# A minibinder on the recognition surface of an XRE family regulator

The binder covers a patch made of helices and loops on an XRE family transcriptional regulator from Bacillota. A tyrosine, a phenylalanine and neighboring aliphatic residues offer hydrophobic surface, with an arginine on one side and a glutamate on the other. All structures and outcomes here are computed predictions, and none has been tested in the laboratory.

Target sequence: MKRKLSPWCKEVKKAMIDRDMSIADLAAELNLSSAYITRIINGTFIIPETKKRISKYLDISSELISS

Starting binder, 85 residues: SSPWIRIANKVFEKMPPGKASQKQIQALADAAEEEDQDKFVEAMNQIFPDNEEYDKVLEKIEKEEEGNEEVKELLKKFKEYKKKQ

The two are predicted to dock like this:
Amino acid sequence: MKRKLSPWCKEVKKAMIDRDMSIADLAAELNLSSAYITRIINGTFIIPETKKRISKYLDISSELISS
Amino acid sequence: SSPWIRIANKVFEKMPPGKASQKQIQALADAAEEEDQDKFVEAMNQIFPDNEEYDKVLEKIEKEEEGNEEVKELLKKFKEYKKKQ
Repeated sequence: MKRKLSPWCKEVKKAMIDRDMSIADLAAELNLSSAYITRIINGTFIIPETKKRISKYLDISSELISS
Repeated sequence: SSPWIRIANKVFEKMPPGKASQKQIQALADAAEEEDQDKFVEAMNQIFPDNEEYDKVLEKIEKEEEGNEEVKELLKKFKEYKKKQ
């Protein structure tokens, strides 16, 4: 089995690449620390409220949040 | 995959919207990564200051993690640590 990135985590990373957006850019936009963002987009922590904020900013489907 | 991170994620899953500030959430996440019991219980107390609510969250996690001895050991410690207060 490969590394366990959820579909949501993959979609966030794809959206950031498409927008030429760094972790620091996303963190600044949401007023969160870069370390916190890194943990969430790598699947270490699953925080529904924060996933919703990231998804809204990156225009990611809410259906993907539960993945 | 540490039991600390697993418990923290169960707590995050069970929090209603607006229950905790971003700082309180970060504090719990940090405590879980450090595996620091004092910090973890303090962060839990900030999020769930009502003892009944605190105990209920831990009981829900205990039920979901039946058979996970590492998680059960930590939950027991978290309940006992609060009792010392």

At the start, binder residues I5, N9, F12, A29, A32 and E33 gather around target F45, while binder Q22, I25 and Q26 meet target Y36. Binder D30 and E33 form salt bridges with target R39. Each step mutates the template, meaning the best design so far, and is judged against it.

## The pocket around target F45

Step 1 combines E13L in helix 1 with A32L and E33R in helix 2. The variant is predicted to bind far worse, and the template stays. Binder E13 has no steady target contact, but A32 rests against target F45, and E33 touches that ring while pairing with target R39. The variant has no reliable pose, so explanations are inferences: leucine may crowd the ring, and arginine would put a positive charge beside another.

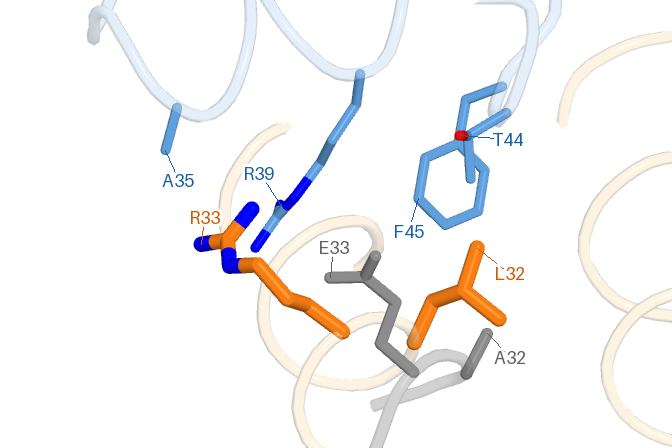
E33R and A32L, overlaid on the template's pose, near target A35, R39, T44 and F45, with old side chains in gray, new ones in orange and target residues in blue. Each close-up shows one of several predicted models, with close polar atoms joined by dashes; a bond that most other predictions lack is treated as absent in the text.

Step 2 introduces F12Y, I25V and A32L, and the modelled interaction gets much weaker, so they are discarded. In the template, binder F12 lies against target F45, I46 and I47, and binder I25 against target Y36 and I47. No trustworthy complex emerges for the variant. Valine shortens a hydrophobic contact, and leucine again adds bulk at binder position 32, but neither effect is isolated.

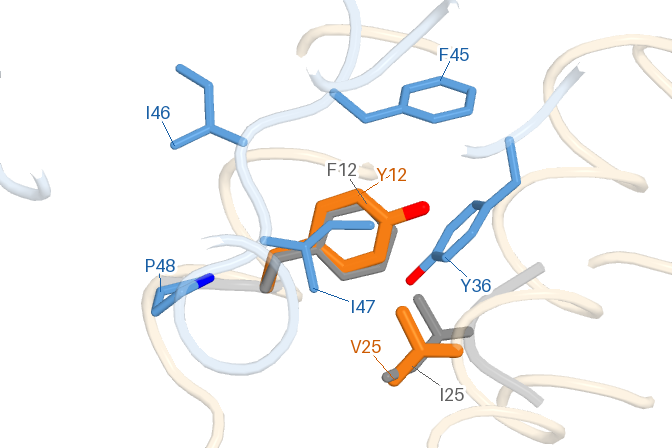
F12Y and I25V beside target Y36, F45, I46, I47 and P48.

In step 3, F12I, A29L and E33Y are together predicted to be strongly deleterious and are not kept. All three binder positions border target F45, and the variant's placement is uncertain. The mutations remove an aromatic ring from helix 1, enlarge a close-fitting alanine in helix 2 and give up a salt bridge to target R39. Any of these could disturb the fit.

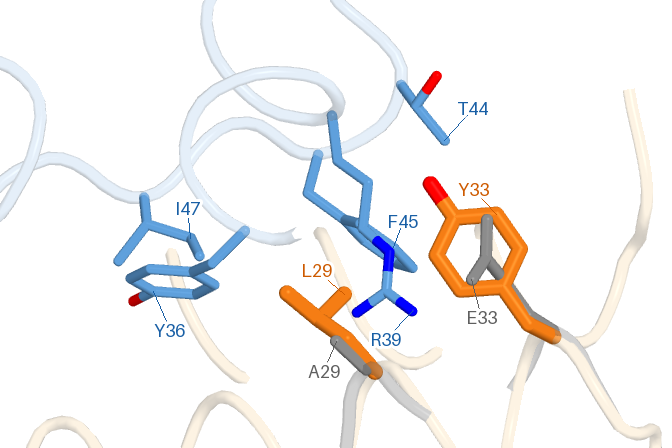
E33Y and A29L, overlaid on the template's pose, with target Y36, R39, T44, F45 and I47.

## The binder loop and the face over target Y36

Step 4 makes P17Y and G18K in the loop after helix 1, plus D30E in helix 2. The set is predicted to be neutral, leaving the template unchanged. Binder P17 only grazes target E49, whereas Y17 lies across target I47, P48 and E49. Meanwhile, binder K18 loses the backbone hydrogen bond that glycine makes to target E49, and binder E30 gives up the salt bridge to target R39 and merely brushes S33. The gains and losses may cancel.

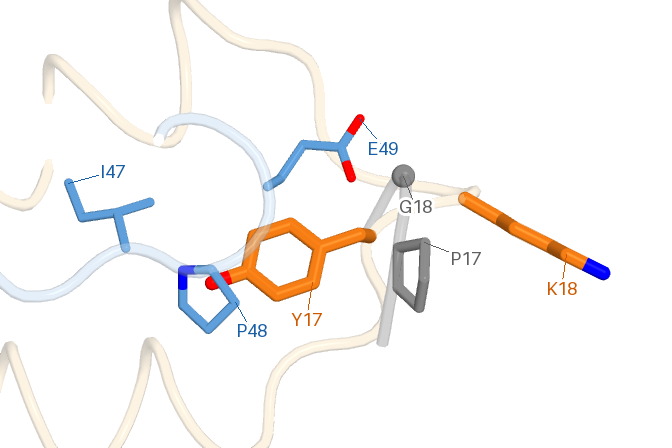
P17Y and G18K next to target I47, P48 and E49.

Step 5 pairs Q26G in helix 2 with E52K in helix 4. This design is predicted to bind more tightly and becomes the template. Binder Q26 leans on target Y36, while G26 has only a marginal contact with target R39. Binder position 52 makes no steady contact as either residue. Binder F12 also loses touch with target I46, and binder E33 stops packing against target R39, though their salt bridge remains. The contacts do not explain the gain, and neither mutation can be credited alone.

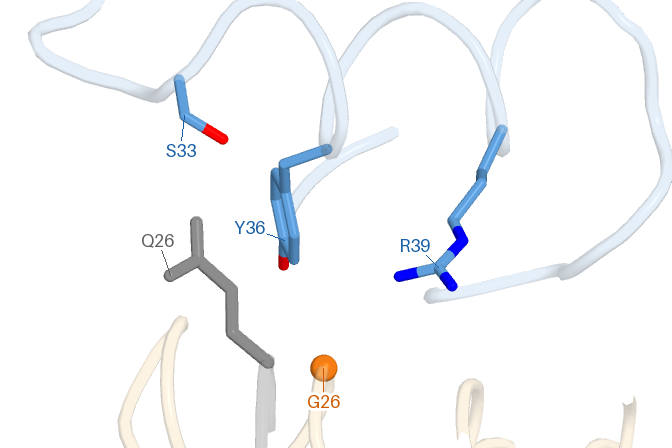
Q26G with target S33, Y36 and R39.

With Q22E alone in step 6, the modelled interaction gets stronger, and the mutation is carried forward. In the current template, Q22 in binder helix 2 sits against target L32 and Y36 and hydrogen bonds to the backbone and side chain of target S33. Glutamate keeps all of these contacts. A carboxylate may accept those hydrogen bonds more strongly than an amide, although the contacts themselves show no difference.

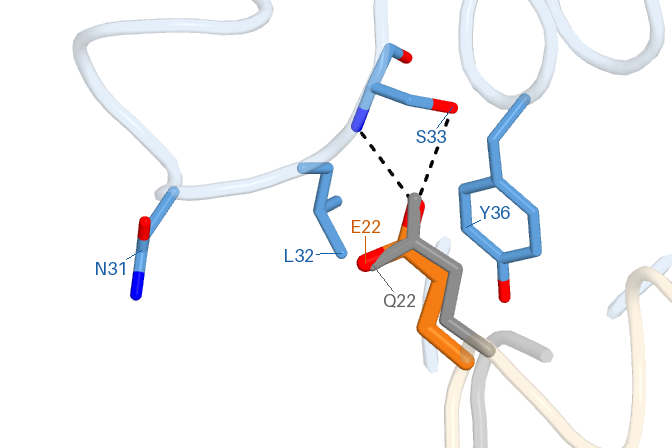
Q22E among target N31, L32, S33 and Y36.

Step 7 changes helix 2 with I25K, D30L and E33D. The result is predicted to bind better and takes over as the template. Binder I25 touches target Y36 and I47. Its replacement K25 keeps I47 and adds a salt bridge to target E49, a natural role for a long hydrocarbon stem with a charged tip. Binder L30 loses the aspartate's salt bridge to target R39 and has no steady contact, while binder D33 still pairs with R39 and touches target F45.

Nearby, binder I5 gains contact with target T44. Binder E22 leaves target S33 and stops packing on Y36, instead hydrogen bonding to target Y36 and T50. In this pose it also forms a salt bridge with target R53. The rearranged polar network plausibly helps, but the gain belongs to the three mutations together.

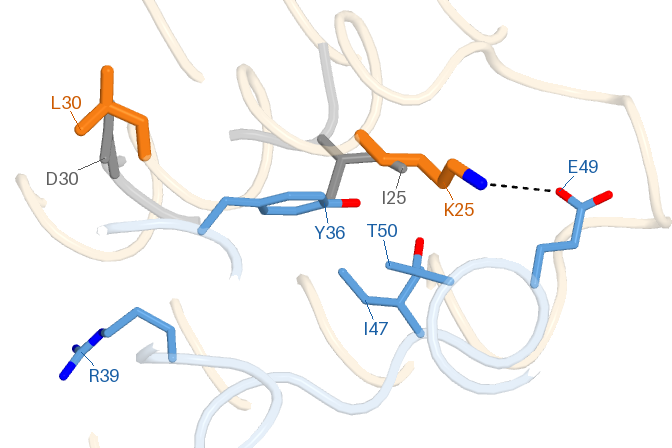
I25K and D30L with target Y36, R39, I47, E49 and T50.

## Helix 1 against the target loop

Step 8 tests I5W, F12L and D33W, which are predicted to be highly deleterious and are dropped. In the template, binder I5 contacts target T44 and F45, binder F12 contacts F45 and I47, and binder D33 pairs with target R39. The variant cannot be placed with confidence. Two tryptophans may overfill the space around target F45, and the set also removes the ring at position 12 and the charge at 33.

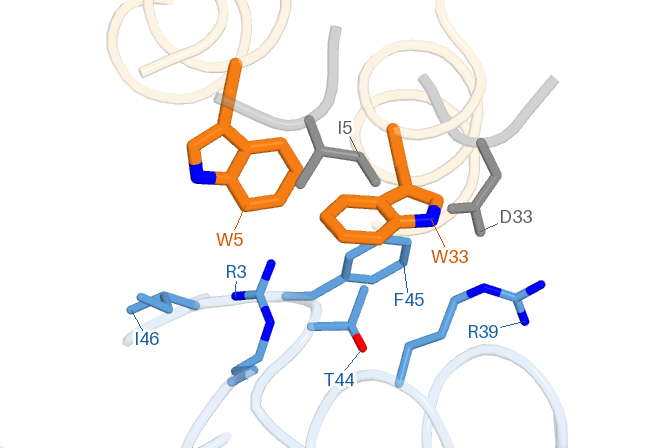
I5W and D33W near target R3, R39, T44, F45 and I46.

Step 9 makes the single mutation N9E in helix 1. It is predicted to bind far more weakly, so the template keeps its asparagine. Binder N9 touches target F45 and hydrogen bonds to the backbone of target T44 and I46. An amide can both donate and accept hydrogen bonds, whereas a carboxylate only accepts. The variant has no dependable pose, which suggests that this particular template relies on those backbone bonds.

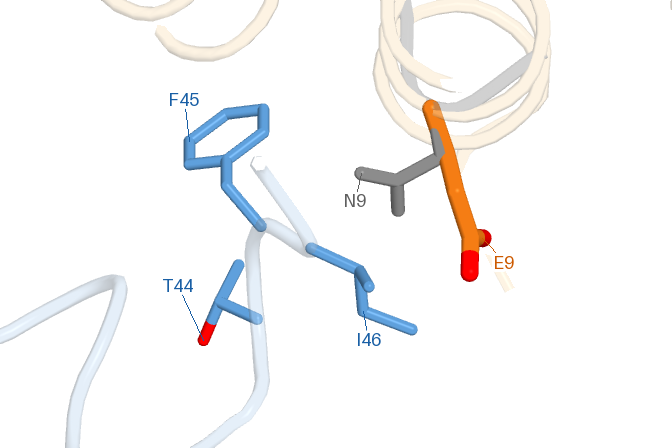
N9E, overlaid on the template's pose, beside target T44, F45 and I46.

In step 10, N9G, F12Y and K25R make the modelled interaction much weaker, and none is retained. Binder G9 loses the asparagine's backbone bonds and scarcely reaches target F45. Binder Y12 preserves contact with target F45 and I47, while binder R25 lies on target Y36 and I47 without the lysine's salt bridge to E49.

The pose shifts as well. Binder I5 moves from target T44 to R39, and binder G18 loses its bond to target E49. Binder E22 gives up its bond to target Y36 and comes up against the like charge of E49. Losing polar anchors on both helices is a likely cause of the decline.

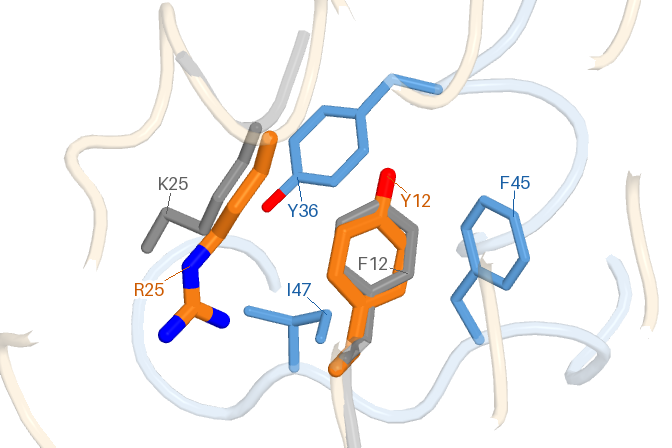
F12Y and K25R with target Y36, F45 and I47, the old binder overlaid on the new pose.

Step 11 isolates F12Y, which is predicted to be neutral and is not adopted. Binder Y12 keeps the phenylalanine's contacts with target F45 and I47 and adds I46. Either aromatic ring appears to suit this hydrophobic spot. Tyrosine is therefore unlikely to be the main problem in step 10, or perhaps in step 2 on its earlier template.

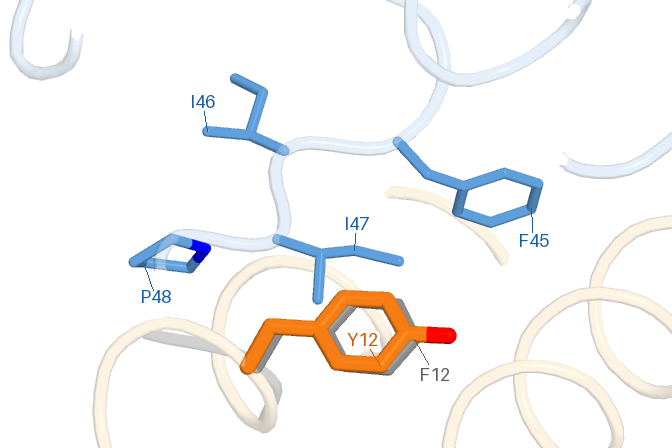
F12Y against target F45, I46, I47 and P48.

## Helix 2 near target E49 and R53

For K25A in step 12, the prediction is far weaker binding, and lysine stays. Binder K25 rests on target I47 and pairs with target E49, and alanine is too short to be expected to do either. No convincing pose is found. Since earlier templates manage with isoleucine here, lost bulk may matter as well as lost charge.

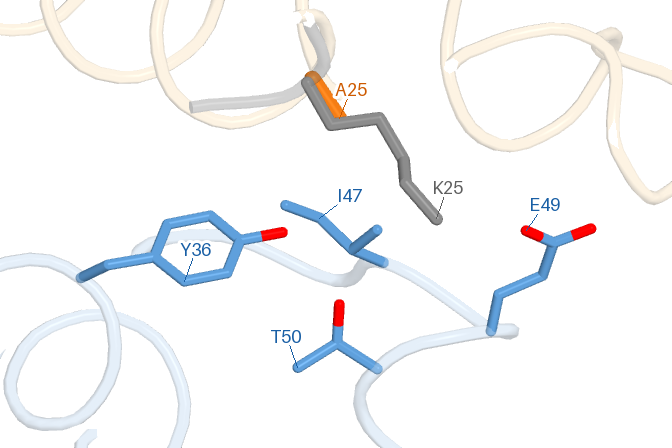
K25A near target Y36, I47, E49 and T50.

Step 13 combines the loop mutation P17A with E22D and K25I. The variant is predicted to bind much worse and is set aside. Binder P17 has only a glancing contact with target E49, but binder E22 touches target L32 and T50, hydrogen bonds to Y36 and T50, and pairs with R53. The variant's pose is unresolved. The shorter aspartate may not reach these partners, and isoleucine cannot replace the salt bridge from binder K25 to target E49.

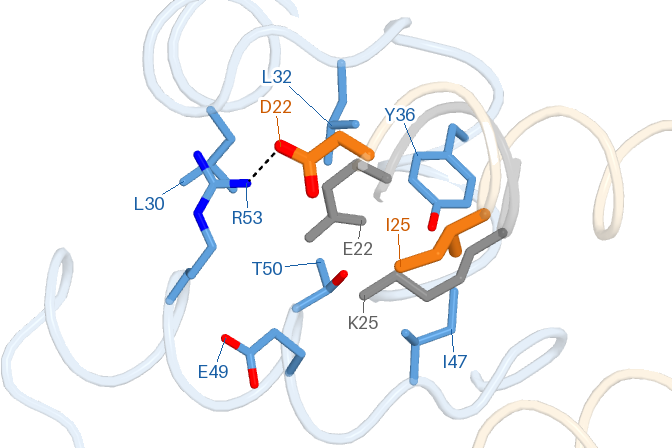
E22D and K25I with target L30, L32, Y36, I47, E49, T50 and R53.

## The rim around target R39 and F45

Step 14 brings in I5V and D33N. The modelled interaction gets weaker, and the template stands. In helix 1, binder V5 retains the isoleucine's contacts with target T44 and F45. In helix 2, binder N33 touches target R39 and F45 but, being uncharged, loses the aspartate's salt bridge. That loss is the likelier explanation, although the smaller valine may contribute.

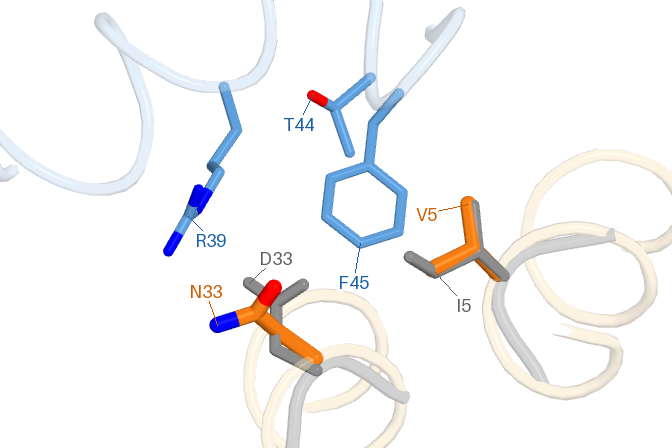
I5V and D33N beside target R39, T44 and F45.

F12M, A29G and A32K, in step 15, are predicted to be severely deleterious and go no further. All three original binder residues touch target F45, and F12 also reaches target I47. With no credible pose, the causes remain tentative. Methionine lacks a flat ring, glycine removes a methyl group and can loosen a helix, and lysine brings a long charged chain to a hydrophobic contact.

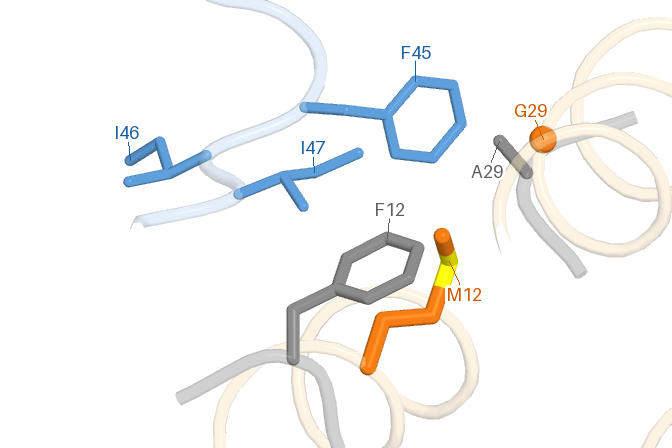
F12M and A29G, overlaid on the template's pose, with target F45, I46 and I47.

Step 16 joins N9E to L30D, and this design is predicted to bind more tightly, making it the new template. Binder E9 keeps contact with target F45 but loses the asparagine's bonds to the target backbone. Binder L30 has no steady partner, whereas D30 hydrogen bonds to target S33. As in step 10, binder I5 moves from target T44 to R39, G18 loses its bond to target E49, and E22 trades its bond with target Y36 for a position close to E49.

N9E alone is predicted to be strongly deleterious on the same template in step 9, so L30D reverses the outcome. The new hydrogen bond may support a shifted pose that no longer needs the asparagine. L30D is not tested alone, so whether E9 itself helps is unknown.

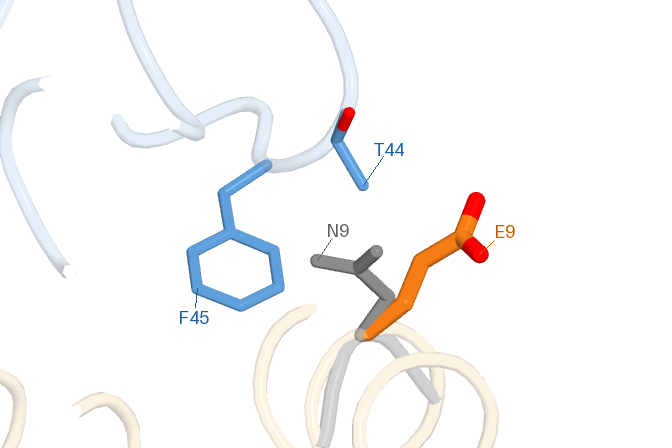
N9E with target T44 and F45, the old binder overlaid on the new pose.

## The charged cluster at target E49

Step 17 applies E22A and K25R in helix 2. They are predicted to weaken binding greatly and are not carried forward. In the template, binder E22 touches target L32 and E49, hydrogen bonds to T50 and pairs with R53. Binder K25 now lies on target Y36 and pairs with E49. The variant settles into no clear pose. Alanine would relieve the repulsion from target E49 but forfeit the bonds to T50 and R53, and arginine may again miss the lysine's salt bridge.

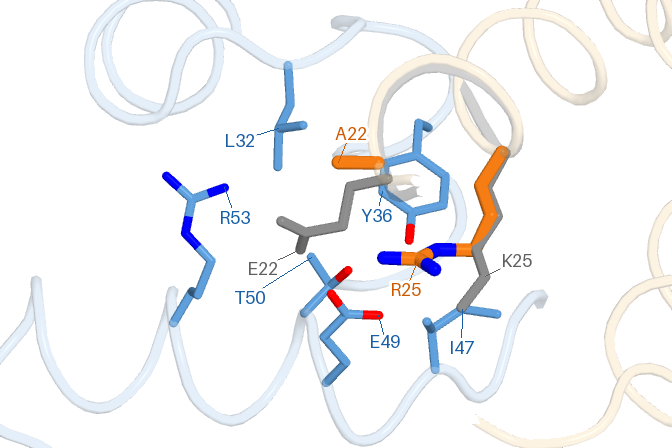
E22A and K25R, overlaid on the template's pose, with target L32, Y36, I47, E49, T50 and R53.

## What the predictions favor

The best design comes from step 16. It has a confidently modelled interface and is predicted to bind far better than the start. It carries N9E, Q22E, I25K, Q26G, E33D and E52K, with position 30 back at its original aspartate.

Final binder: SSPWIRIAEKVFEKMPPGKASEKQKGALADAADEEDQDKFVEAMNQIFPDNKEYDKVLEKIEKEEEGNEEVKELLKKFKEYKKKQ

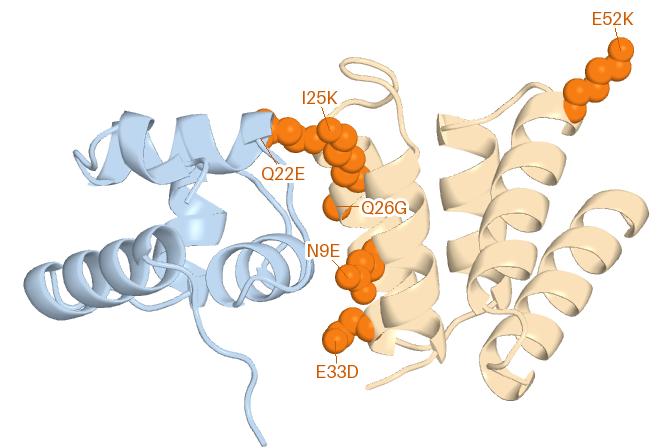
The whole final complex, with the target in pale blue, the binder in pale orange and side chains that differ from the start as orange spheres.

The predictions favor a close hydrophobic fit around target F45, supplied by binder I5, A8, the stem of E9 and an aromatic residue at 12 that also covers target I47. Phenylalanine and tyrosine serve about equally. Small alanines remain at binder positions 29 and 32, with A29 now against target Y36. Every variant that changes either alanine or removes the ring at 12 is predicted to bind far worse, though always alongside other mutations.

Along helix 2, the predictions favor complementary charges with suitable reach: glutamate at binder 22 for target T50 and R53, lysine at 25 for target Y36 and E49, and an acid at 33 for target R39. Binder K23 and D30 add hydrogen bonds to target N31 and S33. At binder position 9, they favor keeping asparagine unless another change compensates, as D30 appears to do for E9. They argue against shortening the side chains at 22 and 25, removing the negative charge at 33, and crowding target F45 with bulky residues.